Biochemist: This site on 8-oxo-dGTP diphosphatase mixes hydrocarbon side chains with charged groups and exposed backbone. How does a nanobody cover such a surface while compensating the polar groups for the water they lose?

The target sequence is MKHLNIAVGIIRNPHQEIFITRRAADSHMAGFWEFPGGKVEAGETVEQALYRELLEETGIYVHQIQFVDVLEHRFSDRIVTLNFYLVEEWRGEPSGREGQLGRWVKQSELCENEFPEANASIIKLLLAQASRAL

The starting nanobody is QGQLVESGGGLVQPGGSLRLSCADAGDIISRSVMAWYRQAPGKERELVARINLFGITNYADFVKGRFTISRDNAKSTLYLQMNSLKPEDTAMYYCARIVIAFNNRLRFYWGQGTRVTVSA

In silico complex, binder last:
């Protein structure tokens, strides 16, 4: 059984918008949106991977992060662990990099069907938080 | 890291209720993923309930709506409201703060525990 460890950044600005990315595909298929992040590499902590991935994918230098939750998905050949961090303090302006499109979306307007099914639980968490917070 | 201190355990009859509290001298409870675990004699610790940074809760299947985890951020206090208690709920109950350690595994900071006994 293989374990895959993923760092995921929920980049949120003071307007309660979340920065999401999508590859600028040359395919006729609709691309899914995703939260920036990636695989934790050998010798990295989850936090180090998060800082590295957010710089690479969005161009920001993260100052502070808050651990939100960890979700585990079991597949036939692997276990995938998603480690979610809230990012509200950074330097720079987020943009899509590595051939990606980026946009801000209101947290309350996140749309689950625009994301891969593996993201459904985090989308639901973010929507639930938005409805309770006011 | 602050020290977690549980209270509110005791002896109760089946069908009764207890409210467990977990306090911290600092204010880490409001800024952390928190959980209640329990350990019956001869058994491993098991999750009862957890609450994440956003206040979203998750419960073990055996809870079946009988227990409610909550926290009061102003008081830096975590609660477990336990209703419809059964003899099988007899255990030591532990408050826990959950973080991701340098080895990328979950690390738990435990309180000392509070005993709950449910007997006919």
């Amino acid at each position: 059984m293989k374990h895959l460890n993923i760092a995921v950044g929920i980049i949120r600005n003071p307007h309660q918008e979340i920065f999401i990315t999508r590859r600028a595909a040359d395919s006729h298929m609709a691309g899914f949106w995703e939260f920036p992040g990636g695989k934790v590499e050998a010798g990295e902590t989850v936090e180090q991977a998060l800082y590295r991935e957010l710089l690479e994918e969005t161009g920001i230098y993260v100052h502070q992060i808050q651990f939100v939750d960890v979700l585990e998905h079991r597949f036939s050949d692997r276990i995938v662990t998603l480690n979610f961090y809230l990012v509200e303090e950074w330097r720079g302006e987020p943009s899509g990099r590595e051939g990606q499109l980026g946009r801000w979306v209101k947290q309350s307007e996140l749309c689950e069907n625009e994301f891969p099914e593996a993201n459904a639980s985090i989308i639901k968490l973010l929507l639930a938080q938005a409805s309770r917070a006011l | 890291q602050g020290q977690l201190v549980e209270s509110g355990g005791g002896l109760v009859q089946p069908g009764g209720s207890l409210r467990l509290s977990c306090a911290d001298a600092g204010d880490i409870i409001s800024r952390s993923v928190m959980a209640w675990y329990r350990q019956a004699p001869g058994k491993e610790r098991e999750l009862v309930a957890r609450i994440n940074l956003f206040g979203i809760t998750n419960y073990a299947d055996f809870v079946k709506g009988r227990f409610t985890i909550s926290r009061d951020n102003a008081k830096s206090t975590l609660y477990l409201q336990m209703n419809s208690l059964k003899p099988e709920d007899t255990a030591m109950y532990y408050c826990a703060r959950i973080v991701i350690a340098f080895n990328n595994r979950l690390r738990f900071y435990w309180g000392q525990g509070t005993r709950v006994t449910v007997s006919a």

Structural biologist: We can compare mutants with the best design so far, the baseline. All structures and binding effects here are computed, not measured. Numbering is sequential along each chain, with no antibody scheme.

Biochemist: What does Phe108→Ile do in the nanobody's CDR3?

Structural biologist: It is inferior by the score. Neither side chain makes steady contact with the target, so the contacts leave this unexplained.

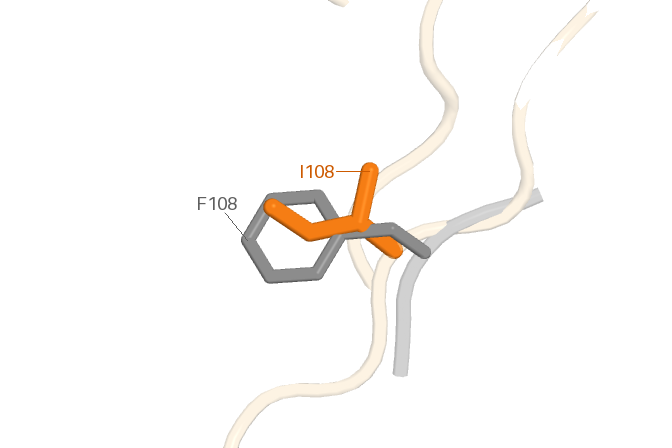
Phe108→Ile, with the old side chain gray and the new one orange; target residues, blue in close-ups, are too distant to appear here. These views use one predicted model apiece and draw its polar contacts as dashes; some don't hold up in repeat predictions, and the text doesn't count them.

Biochemist: And Leu106→Glu, in the same loop?

Structural biologist: That is predicted to be strongly deleterious. Leucine rests against target Val70, whereas the mutant has no reliable binding pose. A carboxylate is probably a poor partner for valine's hydrocarbon.

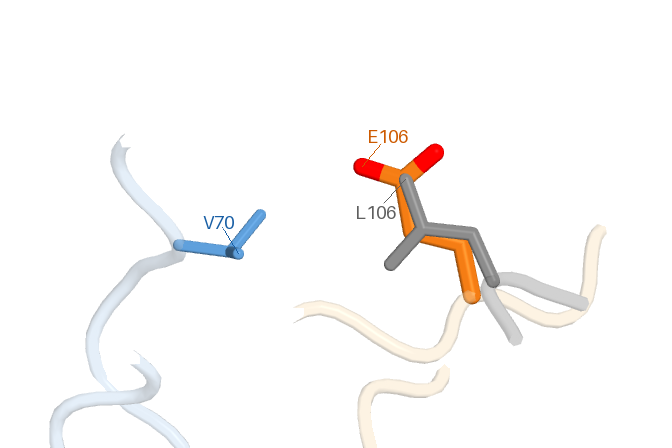
Leu106→Glu, overlaid on the baseline pose, with target Val70.

Biochemist: How does Asn52→Met fare in CDR2?

Structural biologist: It is computed to be highly unfavorable. Asparagine lies against target Asp69 and hydrogen-bonds to it. The mutant cannot be placed with confidence, plausibly because methionine's side chain has no donor for that bond.

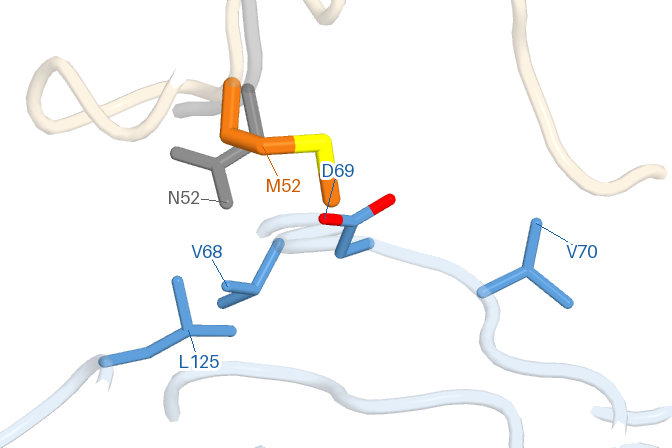
Asn52→Met, overlaid on the baseline pose, with target Val68, Asp69, Val70 and Leu125.

Biochemist: What about Gly55→Asp, also in CDR2?

Structural biologist: This mutant is superior by the score and becomes the baseline. Both residues only graze target Arg132. Attraction between opposite charges may help, although no salt bridge appears in this model.

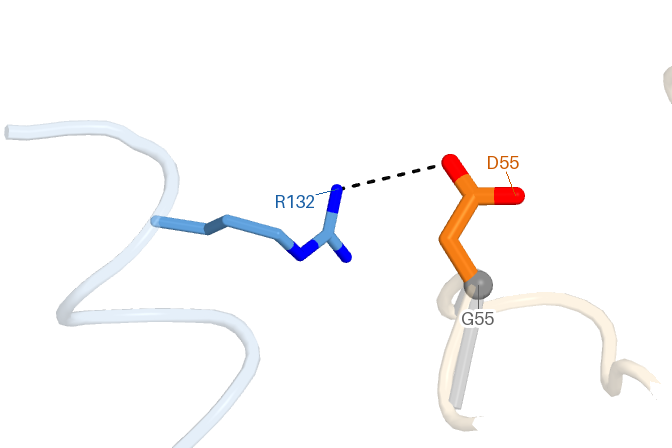
Gly55→Asp with target Arg132.

Biochemist: With Asp55 in place, what does Phe54→Leu do next door?

Structural biologist: It is predicted to be deleterious. In the baseline, Phe54 nestles among target Ile10, Val68, Leu86, Leu126 and Gln129, and its backbone hydrogen-bonds to Arg132. Leucine retains only Val68, Leu126 and Gln129, suggesting that it is too small to span this largely nonpolar patch.

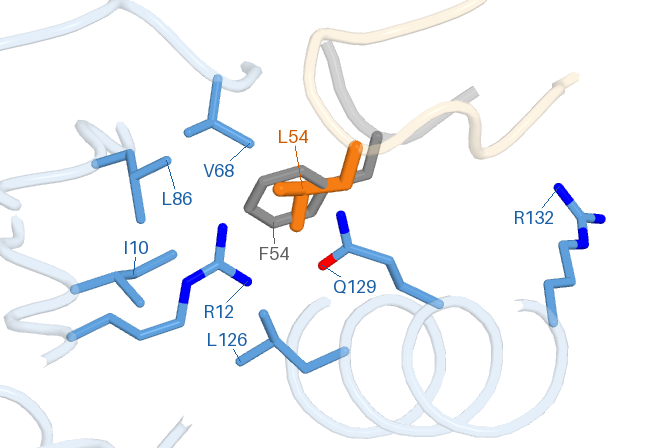
Phe54→Leu with target residues including Ile10, Val68, Leu86 and Leu126.

Biochemist: And Leu53→Ser, one position earlier?

Structural biologist: By the score, it is far inferior. Leucine contacts target Gln66, Phe67, Val68 and Leu86, and forms a main-chain hydrogen bond with Val68. Serine keeps both interactions with Val68 and adds a hydrogen bond to Phe67's backbone, but that apparently cannot repay the lost packing.

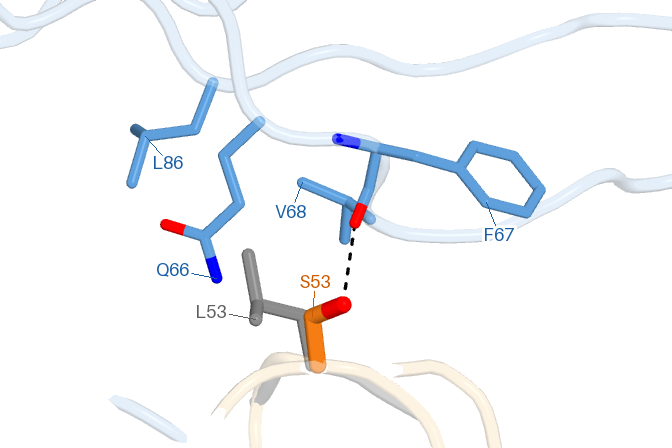
Leu53→Ser with target Gln66, Phe67, Val68 and Leu86.

Biochemist: Back at nanobody position 52, what about Asn52→Arg?

Structural biologist: It is computed to be very unfavorable. Arginine could in principle pair with target Asp69, yet no dependable pose emerges. Since methionine also fares badly, I infer that the position suits a short polar side chain.

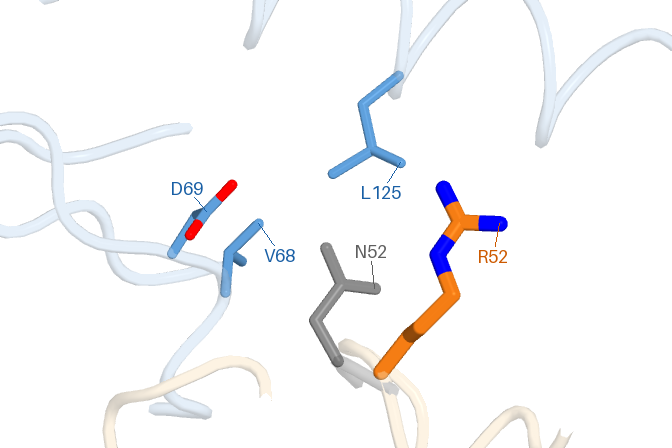
Asn52→Arg with target Val68, Asp69 and Leu125.

Biochemist: How does Leu53→Val compare with the baseline?

Structural biologist: It is inferior by the score. Valine keeps the backbone bond and still touches target Gln66 and Val68, but loses Phe67 and Leu86, probably for lack of reach. Elsewhere, nanobody Ile56 loses target Leu125, and nanobody Ile100 loses target Val46 and Tyr85.

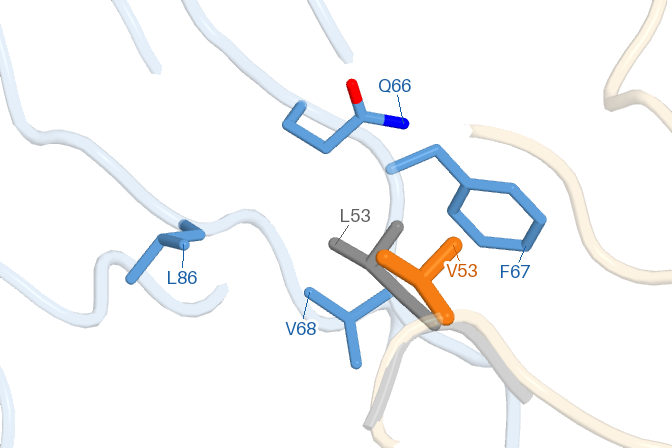
Leu53→Val with target Gln66, Phe67, Val68 and Leu86.

Biochemist: What happens with Ile100→Phe in CDR3?

Structural biologist: The effect is predicted to be severely deleterious. Isoleucine fits against target Val46, Phe67, Asn83 and Tyr85, while phenylalanine merely brushes the two aromatics. Nanobody Leu53 also loses target Phe67, and nanobody Asn104 loses its contact with target Thr45 and its hydrogen bond to Glu44's backbone. The larger ring may wedge the surfaces apart.

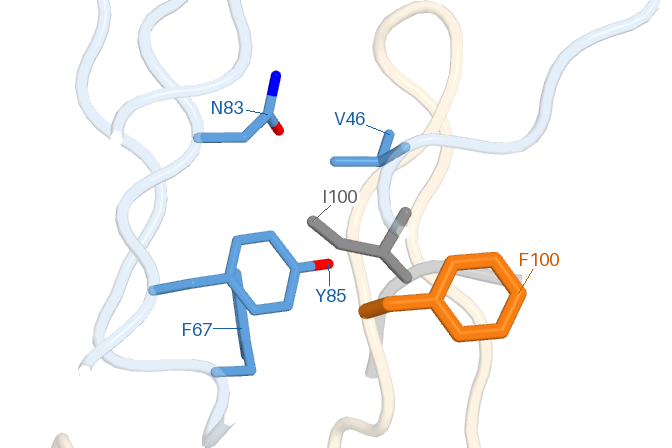
Ile100→Phe with target Val46, Phe67, Asn83 and Tyr85.

Biochemist: And Phe54→Ser in CDR2?

Structural biologist: That mutant is far inferior by the score, and its pose is uncertain. A small hydroxyl side chain presumably cannot replace a ring that reaches from the target's strand residues to helical Leu126.

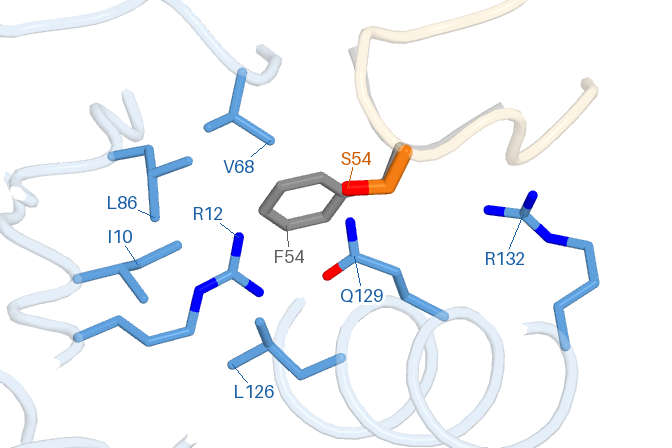
Phe54→Ser, overlaid on the baseline pose, with target residues including Ile10, Val68, Leu86 and Leu126.

Biochemist: What about Phe54→Asp?

Structural biologist: It too is computed to be highly unfavorable, again without a trustworthy pose. Aspartate would give up the ring's packing and bring a charge to the nonpolar patch. All three replacements point to a need for hydrophobic bulk.

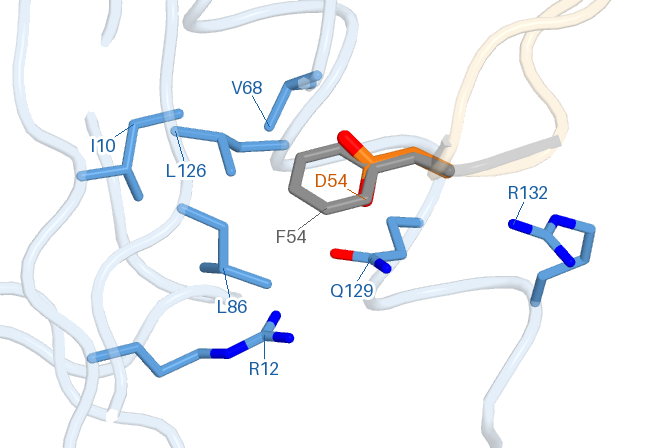
Phe54→Asp, overlaid on the baseline pose, with target residues including Ile10, Val68, Leu86 and Leu126.

Biochemist: How does the neighboring Leu53→Glu fare?

Structural biologist: It is predicted to be strongly deleterious, and the complex cannot be modelled confidently. Putting a carboxylate where leucine meets target Phe67, Val68 and Leu86 likely strips water from it without compensation.

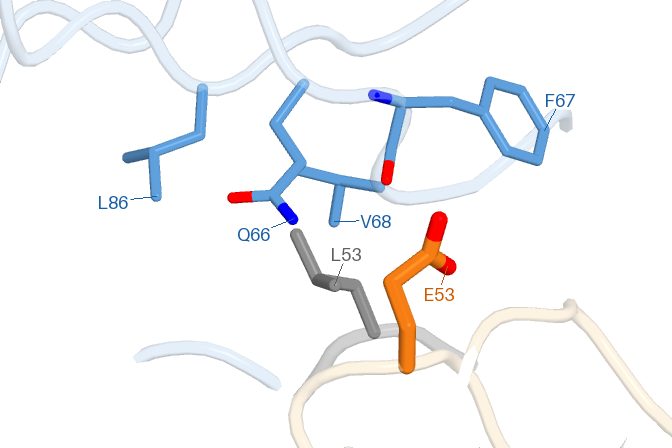
Leu53→Glu with target Gln66, Phe67, Val68 and Leu86.

Biochemist: What does Phe102→Asp do in CDR3?

Structural biologist: It is computed to be favorable, so it joins Asp55 in the baseline. Phenylalanine hardly meets target Thr45, whereas aspartate settles against it. A small polar group may suit this spot better than a ring with little to cover.

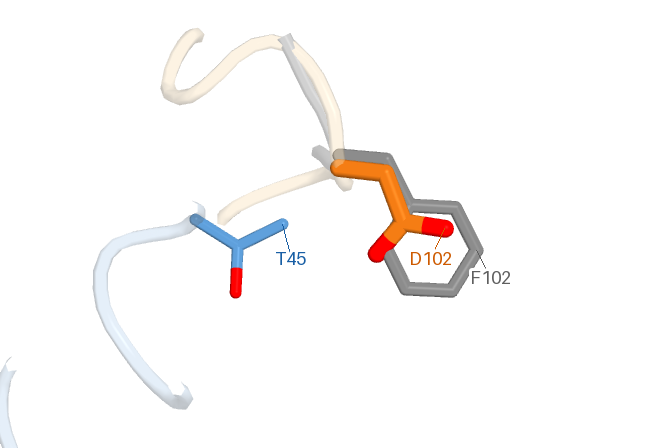
Phe102→Asp with target Thr45.

Biochemist: With both aspartates present, what about Ile56→Gly in CDR2?

Structural biologist: The substitution is predicted to be beneficial and is kept. Packing against target Leu125 dwindles to a light touch, and nanobody Phe54 loses target Gln129. However, nanobody Asp55 trades a backbone hydrogen bond to target Arg132, present in the baseline by now, for a salt bridge with it. Glycine's flexibility may let the loop bring those charges together.

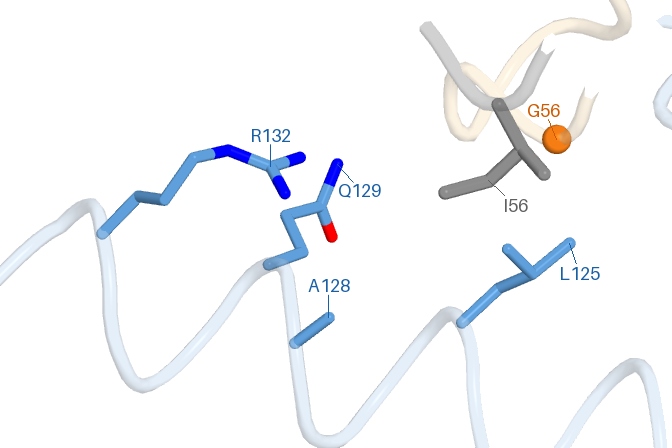
Ile56→Gly with target Leu125, Ala128, Gln129 and Arg132.

Biochemist: And Ile100→Lys in CDR3?

Structural biologist: It is far inferior by the score. Lysine still touches target Phe67 and hydrogen-bonds to Asn83, but gives up Val46 and Tyr85. On the nanobody, Leu106 gains contact with target Phe67 while Leu53 loses it, and Asn104 loses its bond to target Glu44. Together with the phenylalanine result, this suggests that both compact shape and nonpolar character matter here.

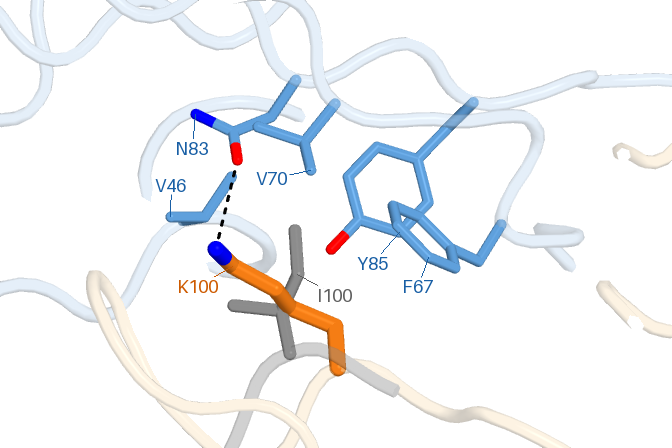
Ile100→Lys with target Val46, Phe67, Val70, Asn83 and Tyr85.

Biochemist: Which design ranks highest overall?

Structural biologist: The one carrying Gly55→Asp, Ile56→Gly and Phe102→Asp. It is far superior to the start by the score, and its interface is predicted with confidence.

Its sequence is QGQLVESGGGLVQPGGSLRLSCADAGDIISRSVMAWYRQAPGKERELVARINLFDGTNYADFVKGRFTISRDNAKSTLYLQMNSLKPEDTAMYYCARIVIADNNRLRFYWGQGTRVTVSA

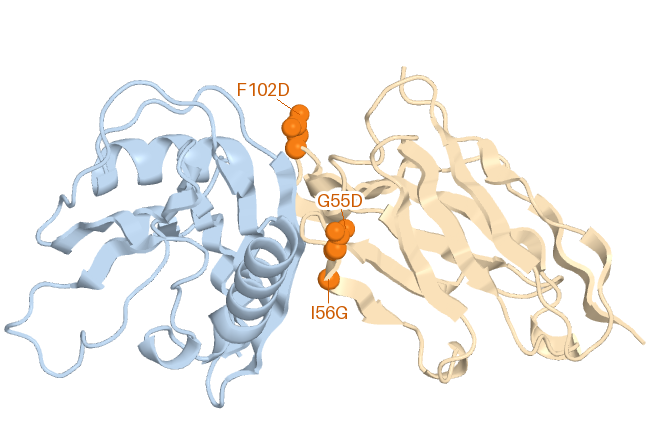
The final complex, with the target pale blue, the nanobody pale orange and side chains that differ from the start as orange spheres.

Biochemist: So what does this target want from a binder?

Structural biologist: The predictions favor a closely fitted hydrophobic center. On the nanobody, that means leucine at 53 over target Phe67, Val68 and Leu86; phenylalanine at 54 reaching target Ile10 and Leu126; and compact, branched isoleucine at 100 among target Val46, Phe67 and Tyr85.

Around it, they favor matched polar groups: nanobody Asn52 hydrogen-bonded to target Asp69, nanobody Asp55 paired with target Arg132 and followed by glycine, and nanobody Asp102 beside target Thr45. Three other nanobody residues make contacts that no substitution tests: Val33 with target Phe67, Arg50 through a salt bridge to target Asp69, and Asn104 with the target backbone at Glu44 and Val46.

They disfavor smaller or acidic side chains at nanobody positions 53 and 54, long ones at 52, and phenylalanine or lysine at 100. Glutamate at 106 and isoleucine at 108 are also disfavored, at least in the starting design. Added charge appears useful beside the target's polar residues and costly where it replaces hydrophobic packing.